The target was the ribonuclease P protein component from Geobacillus sp.

Target sequence: MKKKYRIKKNKEFQEVFQRGTSMANRQFVIYMLDRPEQPYFRIGLSVSKKLGKAVVRNRIKRYIRQVFLEMKDDIMPQKDYVIIARLPVAEMTYFEVKKSLLHVLRKAGALKRDIK

Starting antibody Fv, with VH and VL each numbered sequentially: VH: QVQLVESGGGVVRPGRSLRLSCAASGFTLSNYSMNWVRQAPGKGLEWVAYIKAFGDLIYYRDSVKGRFTISRDDSKNTLYLQMNSLRTEDTAVYYCARADINLDENNFAFFYIAVWGLGTTVTVSS VL: DIVMTQSPLSLSVTPGEPASISCRSSQSLLDDFGENLVDWYLQKPGHSPQLLIYLNSNRFSGVPDRFSGSGSGTEYTLKISRVEAEDVGVYYCMQNLQYPYTFGQGTKLEIK

Backbone model:
């Protein structure tokens, strides 16, 4: 996933957590902060050590990044998204992750059009 | 240096109102979620109210809901607690407290209350 | 509301000896991210509360390593490996799993 689509700085994560709005389902919490001067979206990933060892956490991060890459043209721009994985995600397949992320993004009004 | 200083406490009769202020220095108040916590004489700590950074998300304990209003004025860097219809059980020292965020190496956020004011005393008696 | 029950309510300790304070919650404090949402505070005589431990087991900045927290679910413990004179005060556990946040009754620690 290209560098411009990633939140990198600790302060930017803090800003999204502090100023943003949130939406949740059983698998994910997403925080969203409007960035009106940013023509694209960015994502930050928050995967606690409690979900598993580094191999498990890196797999979860890879799945989330792949969903946002595949849905790039369908996800609302001019926002920063911080995606937080809940414990059930540790045991999920890619398709389960994708289904759950689309569900919470739709619930948050973050999809440009209904894609289902 | 980060500091919180409460004021506006006093002695009032039941049914009256008071407005507490919490002046923040060393940081921008609106960047942080804020709490009011009280302590009745000789008793433990009791959480009262919360206001989210930059937002309108507010929570109250049930016993004060509808009577108390938490707010802030960003231009004065000050948090407020408007206390209406005061009761004797509202007698306490009132603290304002700042919620902080720490991020670990996985960008997982830990929230905790680490910055407390000095407290201001409210006494409600007939 | 989640009820937090501390024991003992009062503790008298010889300097240099260990101390242990328990906190029981009326429901599990384990969140959906695998964290146990209990914090520990010390209120020294005449002072505001100060954070000692957050999320069950993490020492706050500047807190001596003689303080430790442990537990899970509904049972939590604060331990002081060697009590010092400056540790005198009232200790509170607090849950922040859900609003309203609630504190235990407090445990007063005194030096023998």
């Amino acid at each position: 996933m290209k560098k411009k689509y990633r939140i990198k700085k600790n302060k930017e994560f803090q800003e999204v957590f502090q100023r943003g709005t949130s939406m949740a389902n059983r698998q994910f919490v997403i925080y969203m902060l409007d960035r009106p001067e940013q023509p694209y979206f960015r994502i930050g990933l928050s995967v606690s050590k409690k979900l598993g060892k580094a191999v498990v956490r890196n797999r979860i991060k890879r799945y989330i990044r792949q969903v946002f890459l595949e849905m790039k043209d369908d996800i609302m721009p001019q926002k920063d998204y911080v995606i937080i994985a809940r414990l059930p995600v540790a045991e999920m397949t890619y398709f389960e992750v994708k289904k759950s992320l689309l569900h919470v993004l739709r619930k948050a009004g973050a999809l440009k059009r209904d894609i289902k | 240096q980060v500091q919180l200083v409460e004021s506006g406490g006093g002695v009032v009769r039941p049914g009256r109102s008071l407005r507490l202020s919490c002046a923040a220095s060393g940081f921008t108040l609106s960047n942080y979620s804020m709490n009011w916590v009280r302590q009745a004489p000789g008793k433990g700590l009791e959480w009262v109210a919360y206001i989210k950074a930059f937002g309108d998300l507010i929570y109250y304990r049930d016993s004060v809901k509808g009577r108390f209003t938490i707010s802030r004025d960003d231009s004065k860097n000050t948090l407020y607690l408007q206390m209406n219809s005061l009761r004797t059980e509202d007698t306490a020292v009132y603290y304002c407290a700042r919620a902080d965020i720490n991020l670990d190496e996985n960008n997982f956020a830990f929230f905790y209350i680490a910055v407390w004011g000095l407290g201001t005393t409210v006494t409600v008696s007939s | 509301d989640i009820v937090m029950t501390q024991s003992p309510l009062s503790l008298s300790v010889t300097p240099g000896e260990p101390a242990s304070i328990s906190c029981r919650s009326s429901q599990s404090l384990l969140d959906d991210f695998g964290e146990n949402l209990v914090d520990w505070y010390l209120q020294k005589p005449g002072h505001s509360p100060q954070l000692l431990i957050y999320l069950n087991s993490n020492r706050f900045s500047g807190v001596p390593d003689r303080f430790s927290g442990s537990g899970s679910g509904t049972e939590y413990t604060l331990k002081i490996s060697r009590v010092e004179a400056e540790d005198v005060g009232v200790y509170y556990c607090m849950q922040n799993l859900q609003y309203p946040y609630t504190f235990g009754q407090g445990t007063k620690l005194e030096i023998k």

Every verdict on binding here came from scoring a predicted structure, and nothing was measured.

## Step 1: VH N107K and VL D32S

In CDR-H3, VH Asn107 rested against target Phe13 and hydrogen-bonded through its backbone to Ser46. In CDR-L1, VL Asp32 formed a salt bridge with target Arg86 and a backbone-to-backbone hydrogen bond with Leu87.

Together, the substitutions were predicted to boost binding greatly, and both entered the baseline, the best design so far. VH Lys107 kept the old contacts and added a hydrogen bond to target Asn10. VL Ser32 stayed against target Arg86, trading the salt bridge for a hydrogen bond, and kept its backbone link. Lysine's longer reach may have helped, but neither change was tested alone.

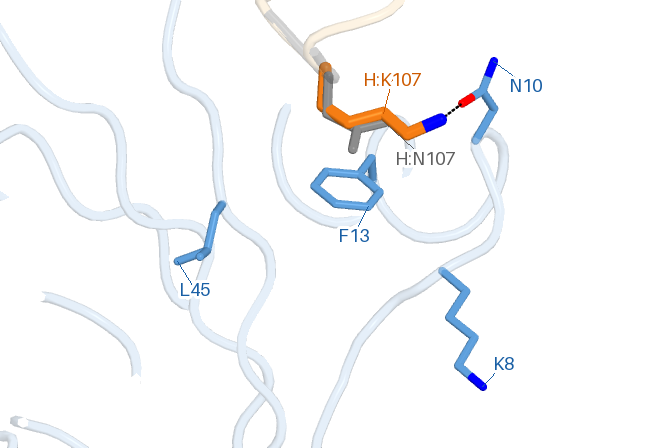
VH N107K, with the old side chain in gray, the new one in orange, and target Lys8, Asn10, Phe13 and Leu45 in blue. These views use one predicted model apiece and draw its polar contacts as dashes; the discussion ignores those that don't recur across predictions.

## Step 2: VH F54P

The ring of VH Phe54, in CDR-H2, lay against target Arg19. The proline variant underperformed badly in silico and was dropped.

It gave no reliable binding pose, so its contacts could not be read. Proline offers no aromatic face to an arginine and also restricts the loop backbone, and either effect could have been responsible.

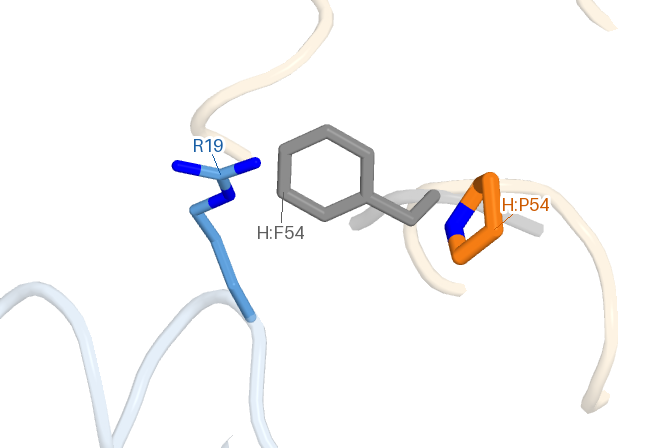
VH F54P overlaid on the earlier design's pose, beside target Arg19.

## Step 3: VH N106M

VH Asn106, in CDR-H3, only grazed target Leu45, Ser46, Val47, Lys49 and Arg57. Methionine was far inferior by the score, so asparagine stayed.

The complex could not be modelled with confidence, and such light contacts did not explain so large a loss. One possibility is that asparagine helped shape the loop for its neighbors.

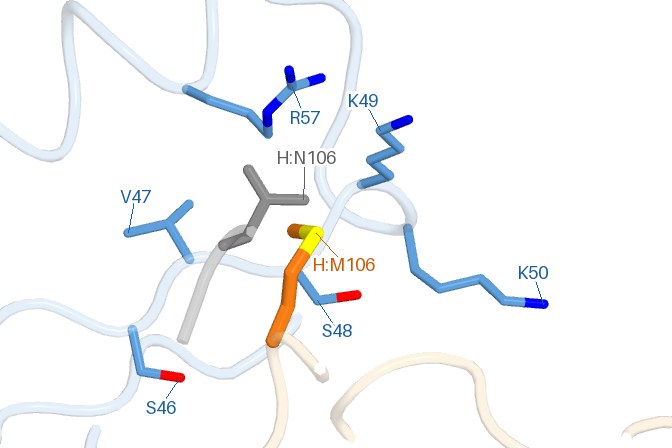
VH N106M placed on the earlier pose, with target Ser46 through Lys50 and Arg57.

## Step 4: VH F54Y and VH K107G

VH Phe54 leaned on target Arg19, while VH Lys107 touched target Phe13 and hydrogen-bonded to Asn10 and Ser46. This pair was predicted to diminish binding sharply, and the baseline stood.

No dependable pose emerged. Glycine removed the side chain that had reached target Asn10 and Phe13 and probably loosened CDR-H3, although the added tyrosine hydroxyl could also have contributed.

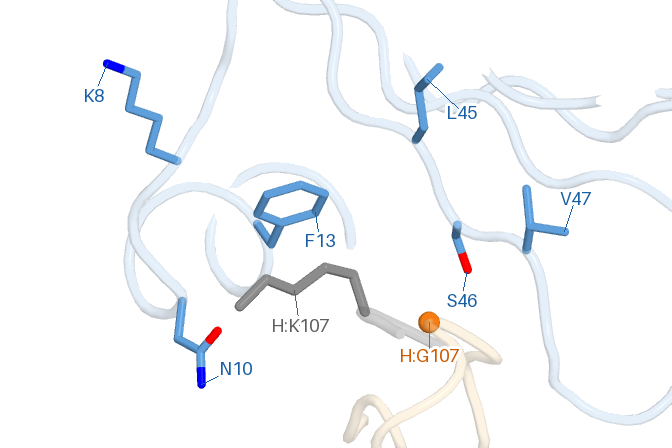
VH K107G superimposed on the earlier pose, among target Lys8, Asn10, Phe13 and Leu45 through Val47.

## Step 5: VH A109F and VL F33L

The methyl group of VH Ala109, in CDR-H3, met target Phe17. VL Phe33, in CDR-L1, covered target Val29, Ile84, Ala85 and Arg86. In silico, the variant underperformed by a wide margin, and neither substitution was kept.

Its placement on the target was uncertain. Crowding at VH 109 and reduced coverage at VL 33 were both plausible, and this step could not separate them.

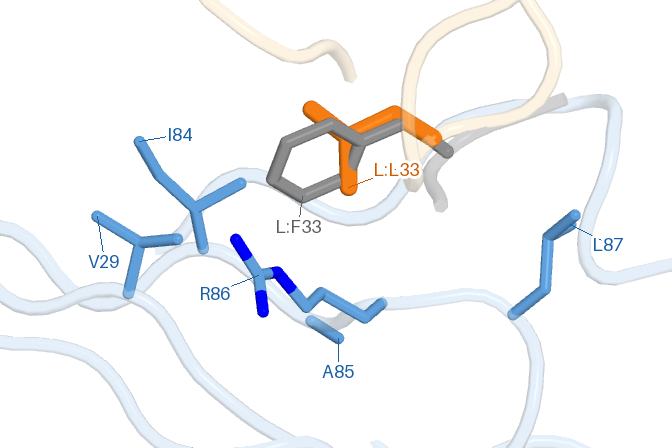
VL F33L with target Val29, Ile84, Ala85, Arg86 and Leu87.

## Step 6: VL F33M

This time VL Phe33 was changed alone, over the largely nonpolar patch of target Val29, Ile84, Ala85 and Arg86. By the score, methionine was much inferior, and it was discarded.

VL Met33 still reached target Ile84 and Arg86 but missed Val29 and Ala85. VH Phe108 also lost its contact with target Ile84. A flexible hydrophobic chain apparently could not replace a broad, rigid ring, which may have steadied the packing of both antibody chains.

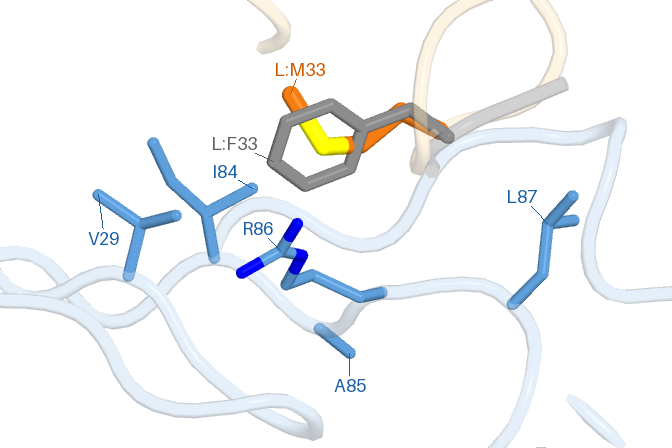
VL F33M beside target Val29 and Ile84 through Leu87.

## Step 7: VL E35Y

VL Glu35, in CDR-L1, lay against target Lys50 without forming a salt bridge. Tyrosine outperformed it in silico and joined the baseline.

VL Tyr35 kept the contact with target Lys50, and it both touched and hydrogen-bonded to Ser48. The ring likely gave the lysine's aliphatic stem a good surface while the hydroxyl offered a polar partner. A nearby positive charge did not make an acid the preferred residue.

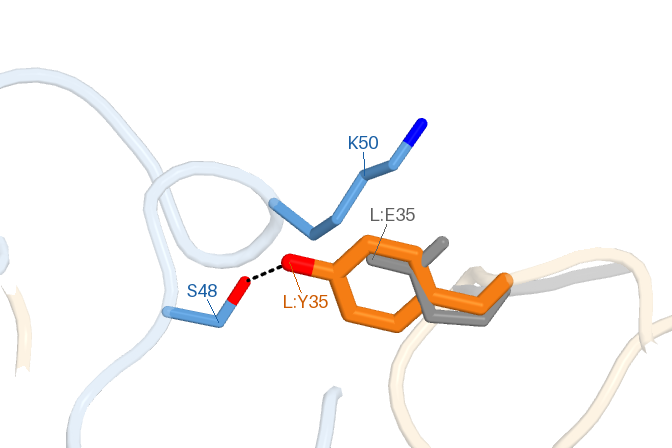
VL E35Y with target Ser48 and Lys50.

## Step 8: VH K52T and VH N106L

VH Lys52, in CDR-H2, hydrogen-bonded to the backbone of target Gln18 and Gly20. VH Asn106 skimmed target Leu45 through Lys49 and Arg57. The two substitutions were predicted to diminish binding severely and were set aside.

There was no trustworthy pose to inspect. Threonine was probably too short to make lysine's bonds, but VH 106 had already proved sensitive in step 3, so either change could have caused the loss.

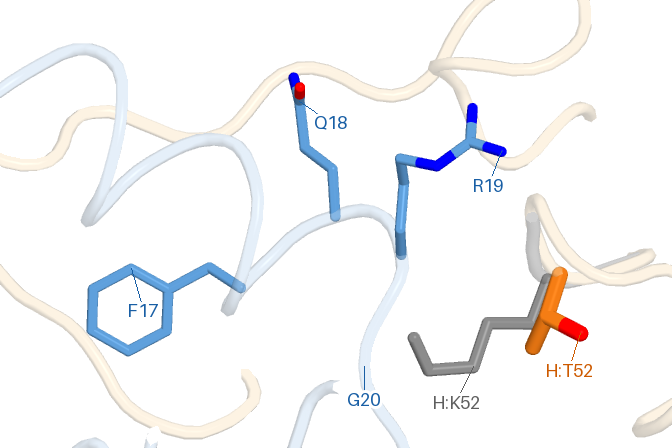
VH K52T laid onto the earlier pose, near target Phe17, Gln18, Arg19 and Gly20.

## Step 9: VL F33L

Leucine was now tried by itself in place of VL Phe33, which spanned target Val29, Ile84, Ala85 and Arg86. It heavily underperformed the baseline in silico, and phenylalanine remained.

Like methionine, leucine held only target Ile84 and Arg86. VH Phe108 came away from target Ile84, and VL Ser32 stopped packing against target Arg86, although VH Leu103 gained contact with target Phe13. The repeated pattern suggested that this patch needed the ring's shape as well as its hydrophobicity. It also meant that step 5 could not be blamed on VH A109F alone.

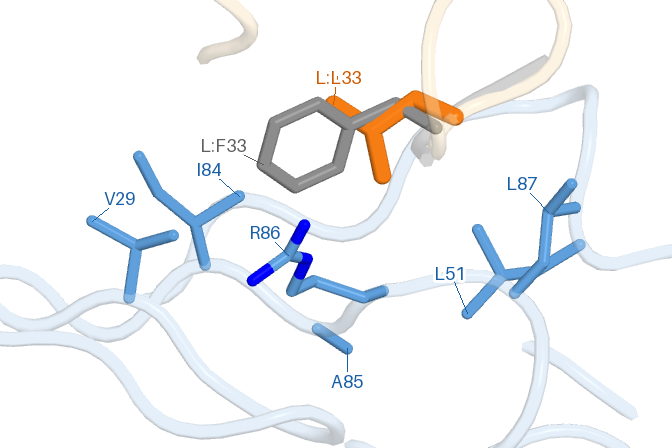
VL F33L among target Val29, Leu51 and Ile84 through Leu87.

## Step 10: VH N31Y and VH A109I

In the baseline, VH Asn31 of CDR-H1 hydrogen-bonded to target Arg19, and VH Ala109 touched target Phe17. The double variant was inferior by the score and was not carried forward.

VH Tyr31 lost the bond to target Arg19 and made a backbone hydrogen bond to Gln18 instead. VH Ile109 still met target Phe17, while VH Lys52 lost its bond to target Gly20. The added bulk may have disturbed this polar network, though which substitution mattered was unresolved.

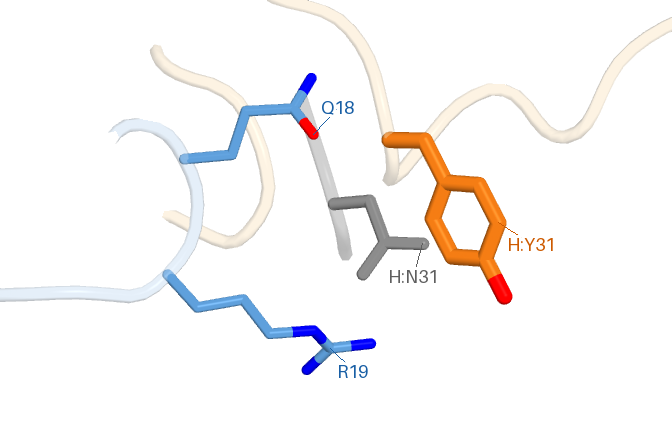
VH N31Y next to target Gln18 and Arg19.

## Step 11: VH K52W

The amine of VH Lys52 donated hydrogen bonds to the target backbone at Gln18 and Gly20. Tryptophan was predicted to diminish binding greatly, leaving the baseline unchanged.

The variant could not be placed reliably. Backbone carbonyls suit a slender, flexible donor, and a bulky indole probably could not stand in for one. That reading also fitted the threonine variant in step 8.

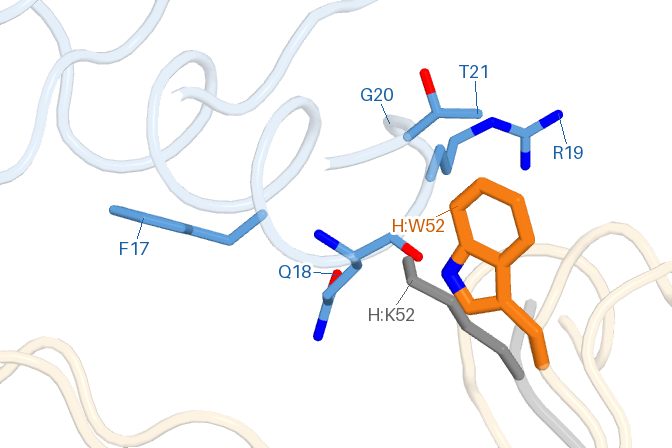
VH K52W overlaid on the earlier pose, with target Phe17 through Thr21.

## Step 12: VH F108N

VH Phe108, in CDR-H3, sat against target Ser48 and Ile84. With asparagine there, the design was far inferior by the score, so the ring was retained.

VH Asn108 still touched target Ser48 and hydrogen-bonded to Ser46, but it no longer reached Ile84. The polar bond evidently did not repay the lost hydrophobic packing. The same contact had disappeared in steps 6 and 9.

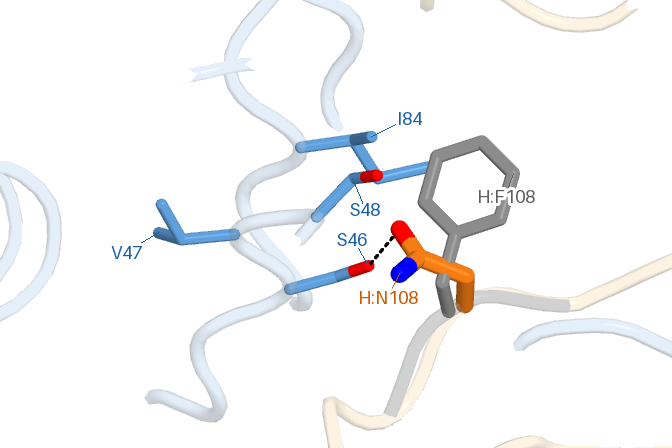
VH F108N with target Ser46, Val47, Ser48 and Ile84.

## Step 13: VH N106W

VH Asn106 made only glancing contact with target Leu45 through Lys49 and Arg57. Tryptophan underperformed in silico and was not adopted.

The indole settled against target Lys49 and Arg57, but VH Glu105 lost its salt bridge to target Lys49, and VL Tyr35 lost its packing against target Ser48. The new contacts seemed to come at the expense of existing ones. Size alone could not explain this position, since the smaller methionine had suffered a larger drop against its own baseline.

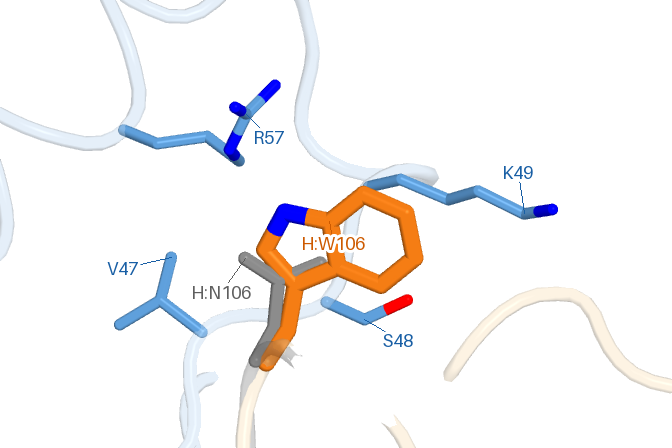
VH N106W beside target Val47, Ser48, Lys49 and Arg57.

## Step 14: VH L29F and VL N96S

Neither VH Leu29 in CDR-H1 nor VL Asn96 in CDR-L3 made lasting contact with the target. Changing both was predicted to boost binding, and the pair was kept.

The new residues made no consistent target contact either, so contacts did not explain the gain. An indirect effect on loop conformation was possible, from either substitution or both.

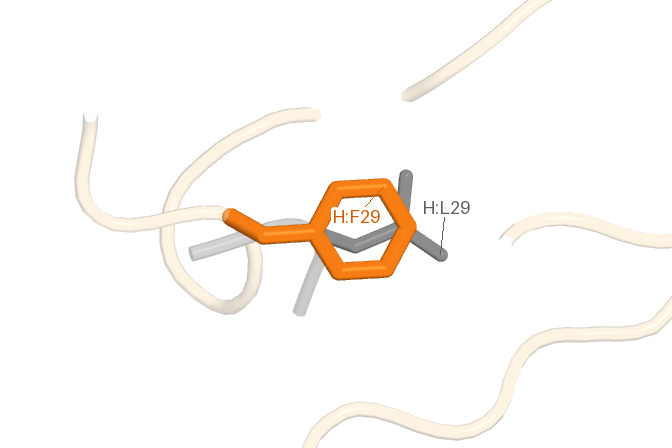
VH L29F, with no target residue close enough to be drawn.

## The best design and what the predictions favored

The best design carried VH L29F and N107K with VL D32S, E35Y and N96S. It far outperformed the start in silico, and its interface was predicted with confidence.

Final sequence: VH: QVQLVESGGGVVRPGRSLRLSCAASGFTFSNYSMNWVRQAPGKGLEWVAYIKAFGDLIYYRDSVKGRFTISRDDSKNTLYLQMNSLRTEDTAVYYCARADINLDENKFAFFYIAVWGLGTTVTVSS VL: DIVMTQSPLSLSVTPGEPASISCRSSQSLLDSFGYNLVDWYLQKPGHSPQLLIYLNSNRFSGVPDRFSGSGSGTEYTLKISRVEAEDVGVYYCMQSLQYPYTFGQGTKLEIK

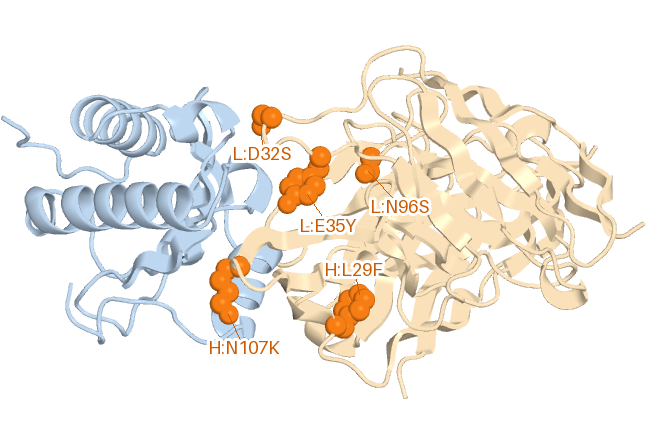
The whole final complex, with the target in pale blue, the binder in pale orange and side chains that differ from the start as orange spheres.

The predictions favored phenylalanine at both VL 33 and VH 108, meeting around target Ile84. A second nonpolar surface, at target Phe13 and Phe17, was covered by VH Ile101, Leu103, Lys107 and Ala109, although the first two were never varied. Around target Gln18 through Gly20, the preferred arrangement was a long hydrogen-bond donor at VH Lys52 and an aromatic face at VH Phe54, with VH Asn31 bonding alongside.

Tyrosine at VL 35 suited target Ser48 and Lys50. VH Lys107 and VL Ser32 were favored as a pair, as were VH Phe29 and VL Ser96. Although the site was rich in lysine and arginine, the best design had given up two acidic residues, which suggested that fit and hydrogen bonding counted for more than simple charge matching.

The predictions argued against aliphatic replacements at VL 33, a small polar residue at VH 108, proline at VH 54, tryptophan at VH 52 and hydrophobic replacements for VH Asn106. Glycine at VH 107 and larger residues at VH 109 also looked unfavorable, but they were only tested alongside other substitutions.